The target is a DUF4351 domain-containing protein from Nonomuraea, and the sequence used here may be just one domain of it.

Target sequence: MGMQTYPYQGEYAESLLAEGEARGEAKGLLKILGVRGIAVPDEVRERIMACEDPAVVDGWLDRAFTVDSVEELFA

The binder is a nanobody (VHH) of 119 residues. Both chains are numbered sequentially, without an antibody numbering scheme.

Starting nanobody: QVQLVESGGGLVQAGGSLRLSCAASGSISTLRLYGWYRQAPGKQRELVAAILSERIIYYADSVKGRFTISRDNAKNTVYLQMNSLKPGDTAVYYCNLAQYKDGRAYEYWGQGTQVTVSS

Computed backbone of the complex, before any changes:
Amino acid sequence: MGMQTYPYQGEYAESLLAEGEARGEAKGLLKILGVRGIAVPDEVRERIMACEDPAVVDGWLDRAFTVDSVEELFA
Amino acid sequence: QVQLVESGGGLVQAGGSLRLSCAASGSISTLRLYGWYRQAPGKQRELVAAILSERIIYYADSVKGRFTISRDNAKNTVYLQMNSLKPGDTAVYYCNLAQYKDGRAYEYWGQGTQVTVSS
């Protein structure tokens, strides 16, 4: 396999790390809703997993501990 | 079947500290959420802190910086370290466990432990 020289720039690397943080937080968020027995439609699950901004997902995660429905997550 | 037993409550002066413990026993899933709730007289029960993992932890704004939730998986025990206590922290504190098993979510509560903070 040939070595790929992929230029690793600071902003690009930070963008990839932010996406990874957002994805990790989204998985945690879905686990919390699952253990709490909150129904999560596939459309909502896809929306949560697709968000690349960890600050937005973190806000949803904080709400996930107390909401009674997914609609309240986004209010 | 899960049982939760709280301990560590009591009377303490304002500014003091208490450490609550909650020992869980029975059929405990690896996917579980521990929570500490409190209820003061005449008020609704509120979530104070919760822990899903070392990286996924919740604190109510009223306790941030003063309370710390932690857990010991080997002992199936969750803790609430309460520092800089105020009279407004006076409440019955309840341990909660939510877990997912066999395609269903289950929730369990302890009996509660009284915390009283004197001025």
């Amino acid at each position: 396999m040939g070595m790929q020289t992929y230029p690793y720039q600071g902003e690009y690397a930070e963008s990839l790390l932010a996406e990874g943080e957002a994805r990790g937080e989204a998985k945690g968020l879905l686990k919390i809703l699952g253990v709490r027995g909150i129904a999560v439609p596939d459309e909502v699950r896809e929306r949560i997993m697709a968000c690349e901004d960890p600050a937005v997902v973190d806000g949803w995660l904080d709400r996930a501990f107390t909401v009674d429905s997914v609609e309240e997550l986004f209010a | 079947q899960v049982q939760l037993v709280e301990s560590g409550g009591g009377l303490v002066q304002a500014g003091g500290s208490l450490r609550l413990s909650c020992a869980a026993s029975g059929s405990i899933s690896t996917l579980r959420l521990y929570g500490w709730y409190r209820q003061a007289p005449g008020k609704q029960r509120e979530l104070v802190a919760a822990i899903l993992s070392e990286r996924i932890i919740y604190y109510a704004d009223s306790v941030k910086g003063r309370f710390t939730i932690s857990r010991d998986n080997a002992k199936n025990t969750v803790y609430l370290q309460m520092n800089s206590l105020k009279p407004g922290d006076t409440a019955v504190y309840y341990c909660n466990l939510a877990q997912y098993k066999d395609g269903r979510a289950y929730e369990y509560w302890g009996q509660g432990t009284q915390v009283t903070v004197s001025s």

The target's site is mostly helical. One stretch supplies Gly28, Lys31, Ile32, Gly34, Val35 and Arg36, followed by Gly37 in a loop, and another supplies Leu61, Asp62, Phe65 and Thr66. Each variant is compared with the parent, the best design up to that point. All structures and effects on binding are computed estimates that have not been tested by experiment.

## Swaps across all three CDRs

The variant combining p.Leu33Ile, p.Leu52Thr and p.Asp102Gly is predicted to be a far weaker binder than the starting design. In the parent, Leu33 of CDR1 rests on the target's Val35, Arg36 and Phe65, and Leu52 of CDR2 on its Ile32, while Asp102 of CDR3 has no lasting contact. The variant cannot be placed reliably on the target, and no single swap can be blamed.

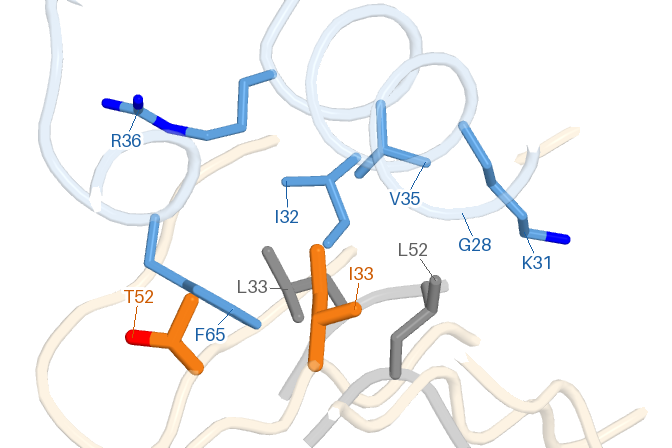
The p.Leu33Ile and p.Leu52Thr swaps near target Ile32, Val35 and Phe65, with old side chains gray, new ones orange and target residues blue. Here and below, any dashes link polar atoms that lie close in one sampled model; the text follows the consensus of the predictions, so the two can differ.

## Aromatic rings at 33, 58 and 100

With p.Leu33Tyr, p.Tyr58His and p.Tyr100Phe, the nanobody is expected to bind much worse. Besides replacing Leu33, these swaps alter Tyr58 of CDR2, which lies against target Phe65, and Tyr100 of CDR3, which lies against target Val35. No dependable binding geometry emerges. A ring at 33 may crowd the interface, but the three effects cannot be separated.

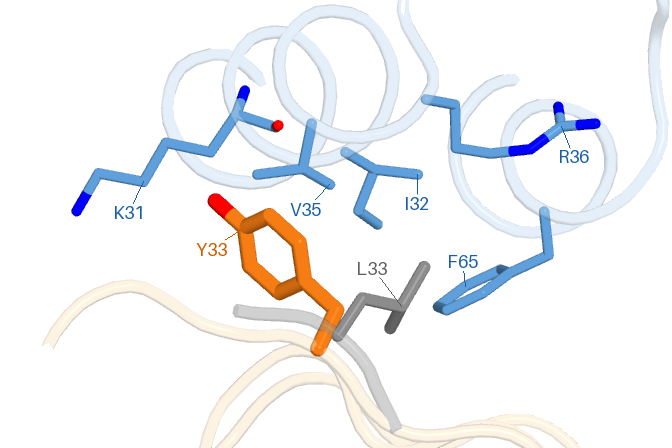
The p.Leu33Tyr swap, overlaid on the parent's pose, near target Val35, Arg36 and Phe65.

## Arginine at 58

The p.Tyr58Arg variant shows essentially unchanged predicted binding. Arginine keeps the tyrosine's contact with target Phe65, also lies along Leu61 and Asp62, and forms salt bridges with the target's Asp58 and Asp62. Exposed ion pairs often barely repay the cost of shedding water, which may explain why the added contacts bring no gain. The parent keeps Tyr58.

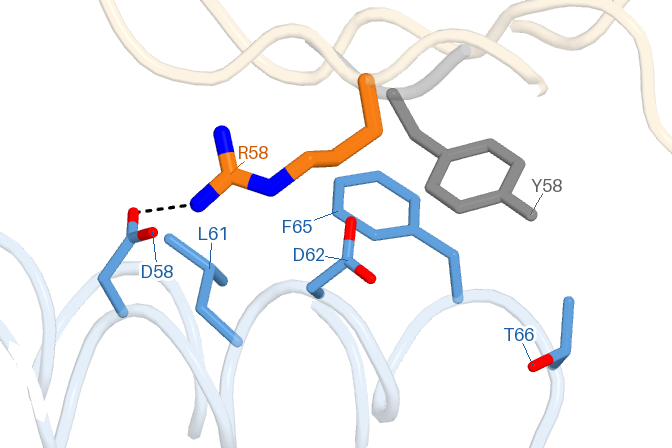
The p.Tyr58Arg swap with target Asp58, Leu61, Asp62 and Phe65.

## Asparagine at 32

The p.Arg32Asn swap gives a stronger predicted binder. The nanobody's Arg32, in CDR1, has no persistent contact, and asparagine only grazes target Val35, while framework Leu47 loses touch with target Thr66. These contacts do not explain the gain, though removing a positive charge near the target's Lys31 and Arg36 may help. This variant becomes the parent.

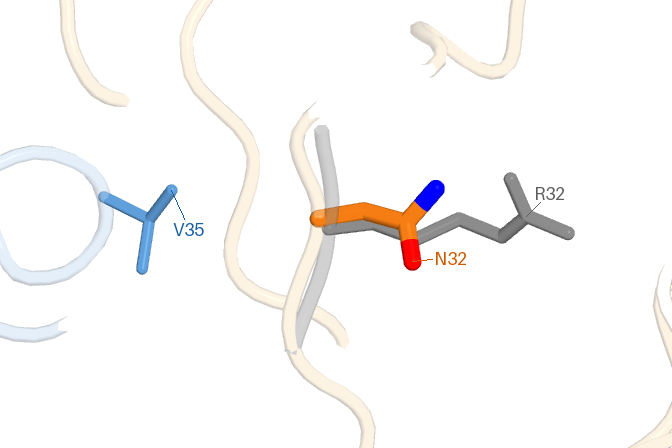
The p.Arg32Asn swap beside target Val35.

## Tyrosine at 99

The p.Gln99Tyr variant binds worse in the model. Old and new side chains at this CDR3 position both merely brush target Val35. Elsewhere, Ile56 of CDR2 leaves the target's Leu61 and Phe65 for its Ile32, and the nanobody's Leu47 and Tyr100 pick up target Thr66 and Gly34, respectively. The ring may shift the binder into a poorer fit, and Gln99 stays.

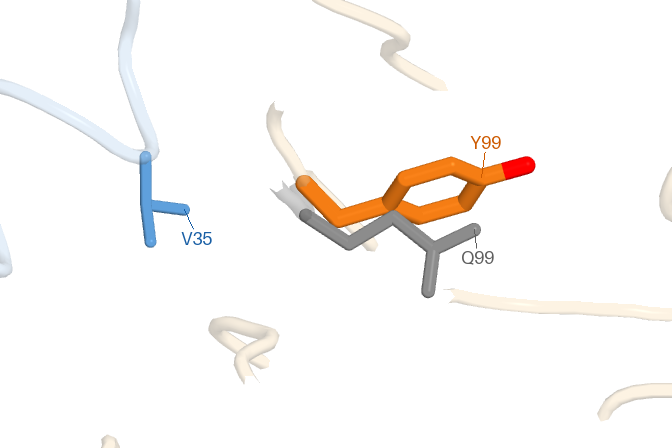
The p.Gln99Tyr swap beside target Val35.

## Glutamate at 58

The p.Tyr58Glu variant shows sharply reduced predicted binding. The parent's tyrosine lies against target Asp62 and Phe65, whereas the variant finds no reliable placement. Glutamate would bring a negative charge toward the aspartates that arginine paired with, so repulsion is a likely cause.

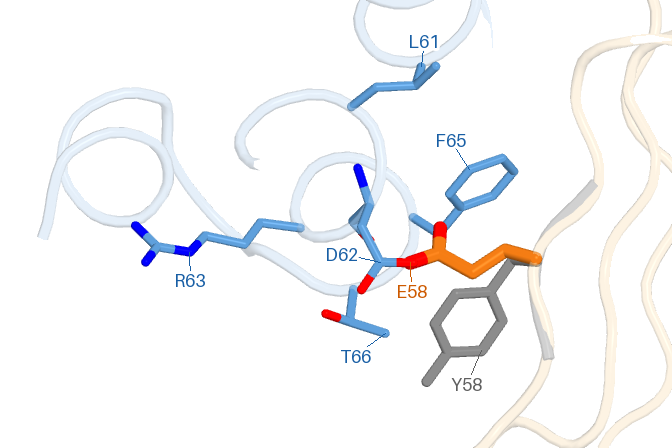
The p.Tyr58Glu swap, overlaid on the parent's pose, near target Asp62 and Phe65.

## Proline at 52

With p.Leu52Pro, the nanobody is modeled as a far weaker binder. The parent's Leu52 covers target Gly28 and Ile32, but with proline the complex has no well-defined arrangement. Proline restricts the backbone and lacks an amide hydrogen, so it may distort CDR2.

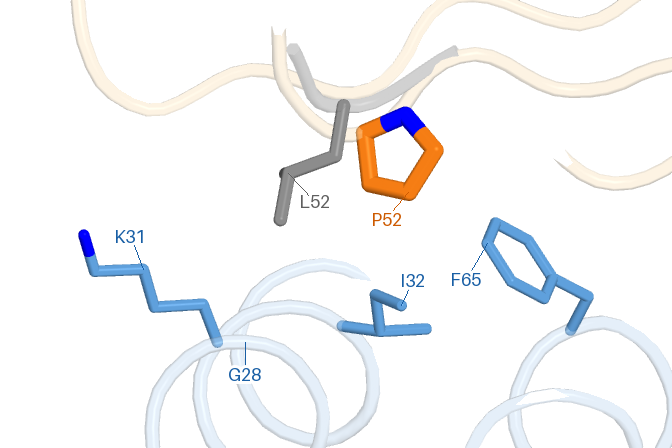
The p.Leu52Pro swap, overlaid on the parent's pose, near target Gly28 and Ile32.

## Swaps at 33, 54 and 100

The variant carrying p.Leu33Ile, p.Glu54Asp and p.Tyr100Gln is predicted to bind better. Ile33 keeps the target's Val35 and Phe65 and exchanges Arg36 for the nonpolar Ile32, which the nanobody's Leu52 releases. Gln100 replaces the tyrosine's packing on target Val35 with a hydrogen bond to the backbone of target Gly34, plausibly accessible because glycine has no side chain. Neither acid at CDR2 position 54 holds a contact. The credit cannot be divided, and all three swaps enter the parent.

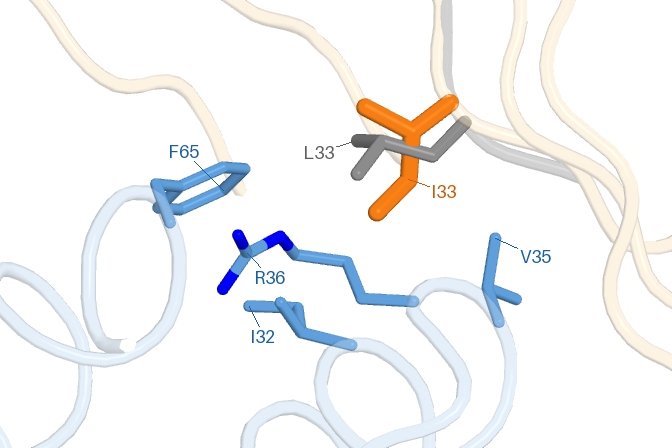
The p.Leu33Ile swap among target Ile32, Val35, Arg36 and Phe65.

## Phenylalanine at 31

The p.Leu31Phe variant shows a large loss of predicted binding. Leu31 of CDR1 fits against the target's Lys31 and Val35, but with phenylalanine the model settles on no convincing complex. Both residues are hydrophobic, which suggests that the rigid ring has the wrong size or shape.

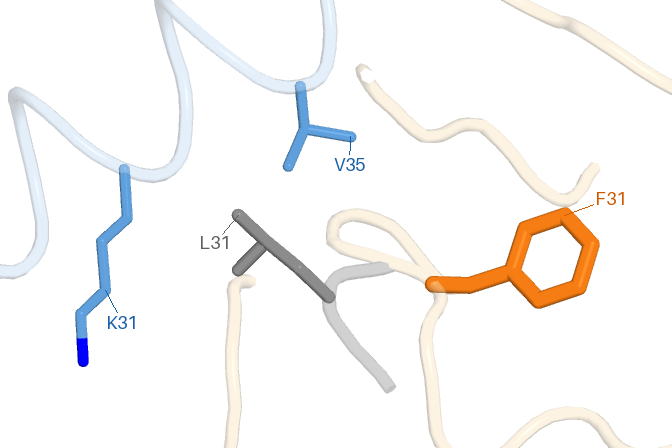
The p.Leu31Phe swap, overlaid on the parent's pose, near target Lys31 and Val35.

## Valine at 58

The p.Tyr58Val swap yields a weaker binder by prediction. Valine still meets target Phe65 and also touches Asp62. The nanobody's Ile33 gains target Arg36, but its Leu47 comes away from Phe65. A short side chain probably covers this patch less well than tyrosine or arginine, and the parent is retained.

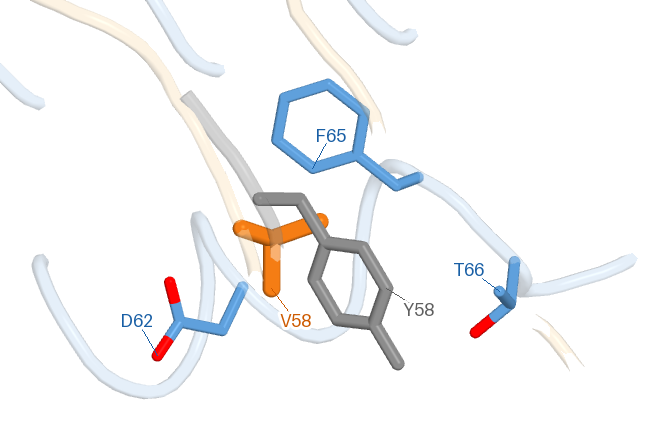
The p.Tyr58Val swap with target Asp62 and Phe65.

## Aromatic rings at 31, 52 and 99

Together, p.Leu31Tyr, p.Leu52Phe and p.Gln99Tyr are expected to make the nanobody bind much worse. In the parent, Leu31 sits on target Lys31 and Val35, Leu52 skims target Gly28, Lys31 and Ile32, and Gln99 grazes target Val35. The variant's position is uncertain. Rings at 31 and 99 have each lowered predicted binding alone, so the result says little about Phe52.

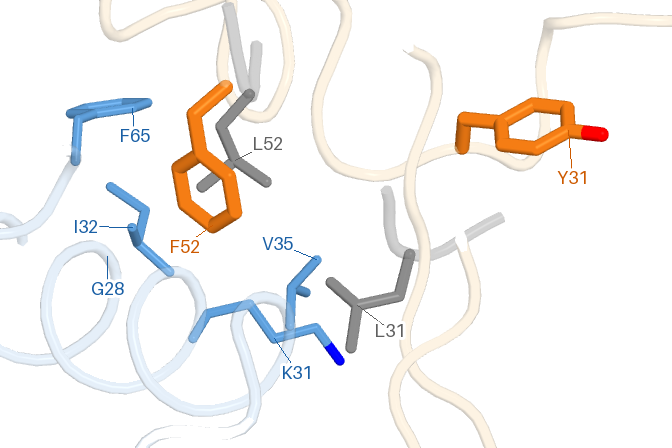
The p.Leu52Phe and p.Leu31Tyr swaps near target Gly28, Lys31, Ile32 and Val35.

## Alanine at 32

The p.Asn32Ala variant shows greatly reduced binding in the model. The asparagine's light touch on target Val35 disappears, and the neighboring Leu31 loses Val35 too, although the nanobody's Leu52 gains target Lys31. So large a drop suggests that Asn32 helps shape CDR1. Alanine is also uncharged, so removing arginine's charge is unlikely to be all that asparagine offers.

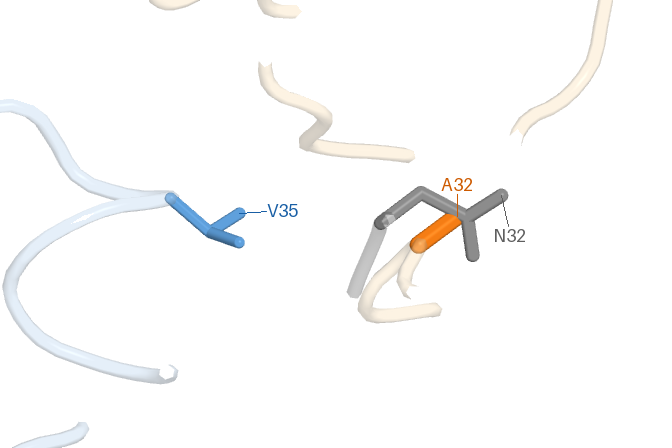
The p.Asn32Ala swap beside target Val35.

## Threonine at 52

On its own, p.Leu52Thr makes a stronger predicted binder and is carried into the parent. Where leucine only skimmed the surface, threonine nestles against target Ile32 and Phe65. The nanobody's Asp54 now forms a salt bridge with target Lys31 and its Gln100 packs against target Val35, although its Ile33 gives up Phe65. The compact side chain may let CDR2 seat more closely.

Ile33 and Thr52 also appeared together in the first variant. Its poor showing therefore probably reflects Gly102 or the different residues then at 32, 54 and 100.

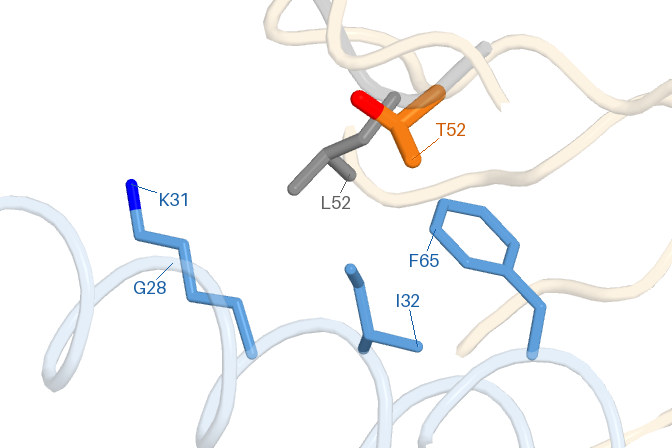
The p.Leu52Thr swap with target Gly28, Lys31, Ile32 and Phe65.

## Alanine at 100

The p.Gln100Ala variant is computed to bind worse. Alanine still touches target Val35 but cannot make glutamine's hydrogen bond to the Gly34 backbone. With no other contact changing, that bond appears to be worth keeping.

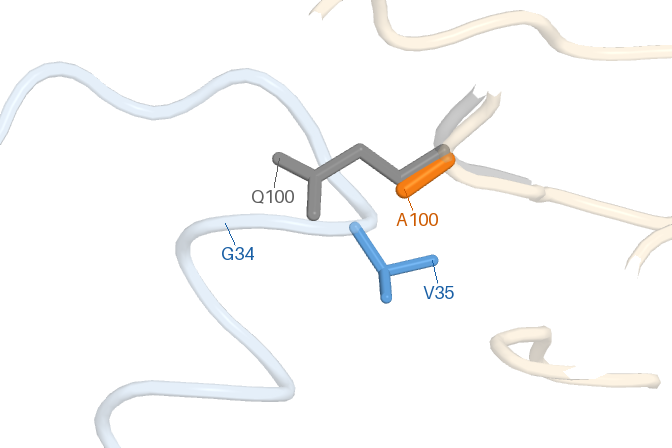
The p.Gln100Ala swap with target Gly34 and Val35.

## Phenylalanine at 50

The p.Ala50Phe variant shows a steep fall in predicted binding. Ala50 of CDR2 lies directly against target Phe65, and the variant has no trustworthy placement. Two rings can pack well given room, but where a methyl group already reaches the target, a ring probably forces the surfaces apart.

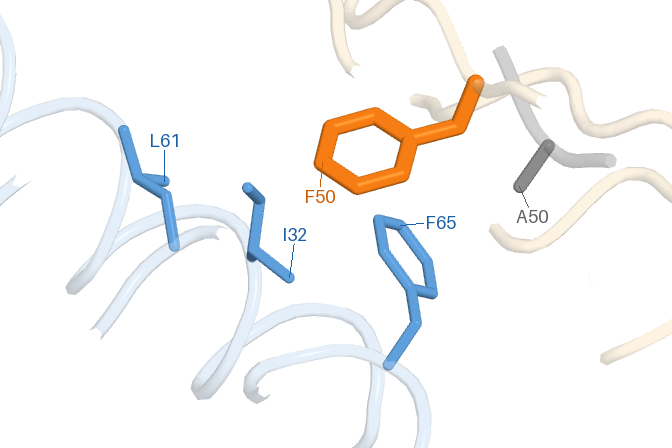
The p.Ala50Phe swap near target Ile32, Leu61 and Phe65.

## Swaps at 31, 54 and 56

Combining p.Leu31Phe, p.Asp54Asn and p.Ile56Leu gives a far weaker predicted binder. Phe31 loses the leucine's contact with target Val35, and neutral Asn54 loses the salt bridge to target Lys31. Leu56 keeps target Leu61 but trades Ile32 and Phe65 for Gly28. The nanobody's Gln100 still touches target Gly34, now without its hydrogen bond. Phe31 alone was heavily penalized in an earlier parent, so the cost of the other swaps is unclear.

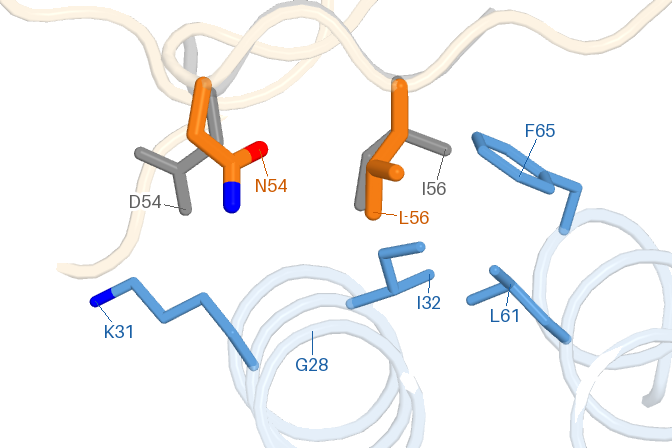
The p.Ile56Leu and p.Asp54Asn swaps near target Gly28, Lys31, Ile32, Leu61 and Phe65.

## Larger side chains at 32, 52 and 100

The variant with p.Asn32Arg, p.Thr52Phe and p.Gln100Arg is expected to bind worse. Arg32 grazes target Val35 as asparagine did, and Arg100 preserves the hydrogen bond to target Gly34 while also packing against it. Phe52 keeps target Ile32 and Phe65 and reaches Lys31, whose salt bridge with the nanobody's Asp54 is lost. That loss, or extra positive charge near a basic stretch of the target, may contribute, but neither is isolated.

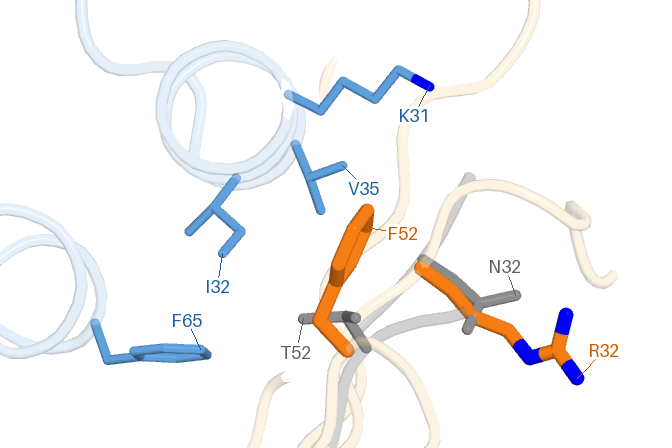
The p.Thr52Phe and p.Asn32Arg swaps near target Lys31, Ile32, Val35 and Phe65.

## Glycine at 56

The p.Ile56Gly variant shows much poorer predicted binding. The nanobody's isoleucine spans target Ile32, Leu61 and Phe65, linking both stretches of the site, whereas glycine holds no contact. The swap removes hydrophobic packing and may also loosen CDR2.

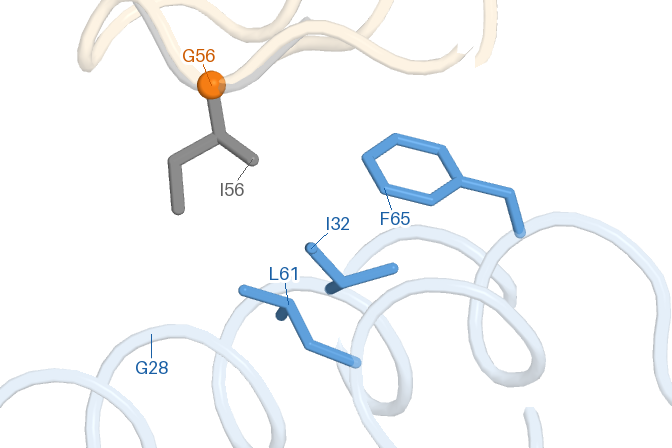
The p.Ile56Gly swap near target Ile32, Leu61 and Phe65.

## The resulting design and the target's preferences

The best design carries p.Arg32Asn, p.Leu33Ile, p.Leu52Thr, p.Glu54Asp and p.Tyr100Gln. It is predicted to bind far better than the starting nanobody, and its interface is modeled with confidence.

Final nanobody: QVQLVESGGGLVQAGGSLRLSCAASGSISTLNIYGWYRQAPGKQRELVAAITSDRIIYYADSVKGRFTISRDNAKNTVYLQMNSLKPGDTAVYYCNLAQQKDGRAYEYWGQGTQVTVSS

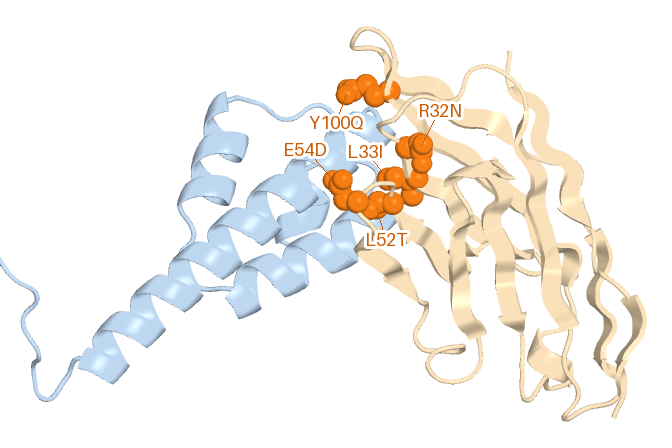
The final complex, with the target pale blue, the binder pale orange and side chains that differ from the start as orange spheres.

The predictions favor close nonpolar packing on the target's Ile32, Val35, Leu61 and Phe65. The binder surrounds Phe65 with Leu47, a small Ala50, a compact Thr52, a hydrophobic Ile56 and a long side chain at 58, where tyrosine and arginine fare alike. Its Leu31 and Ile33 cover target Val35 with aliphatic side chains.

Around this core, the models favor a hydrogen-bond donor such as glutamine at binder position 100 for the target's Gly34 backbone, and asparagine at binder position 32, probably for loop shape. The binder's Asp54 pairs with target Lys31, though its contribution is never tested alone.

The predictions argue against aromatic rings at binder positions 31, 50 and 99, proline at 52, and glutamate at 58 near the target's aspartates. They also disfavor trimming the binder's side chains to alanine at 32 or 100, glycine at 56, or valine at 58.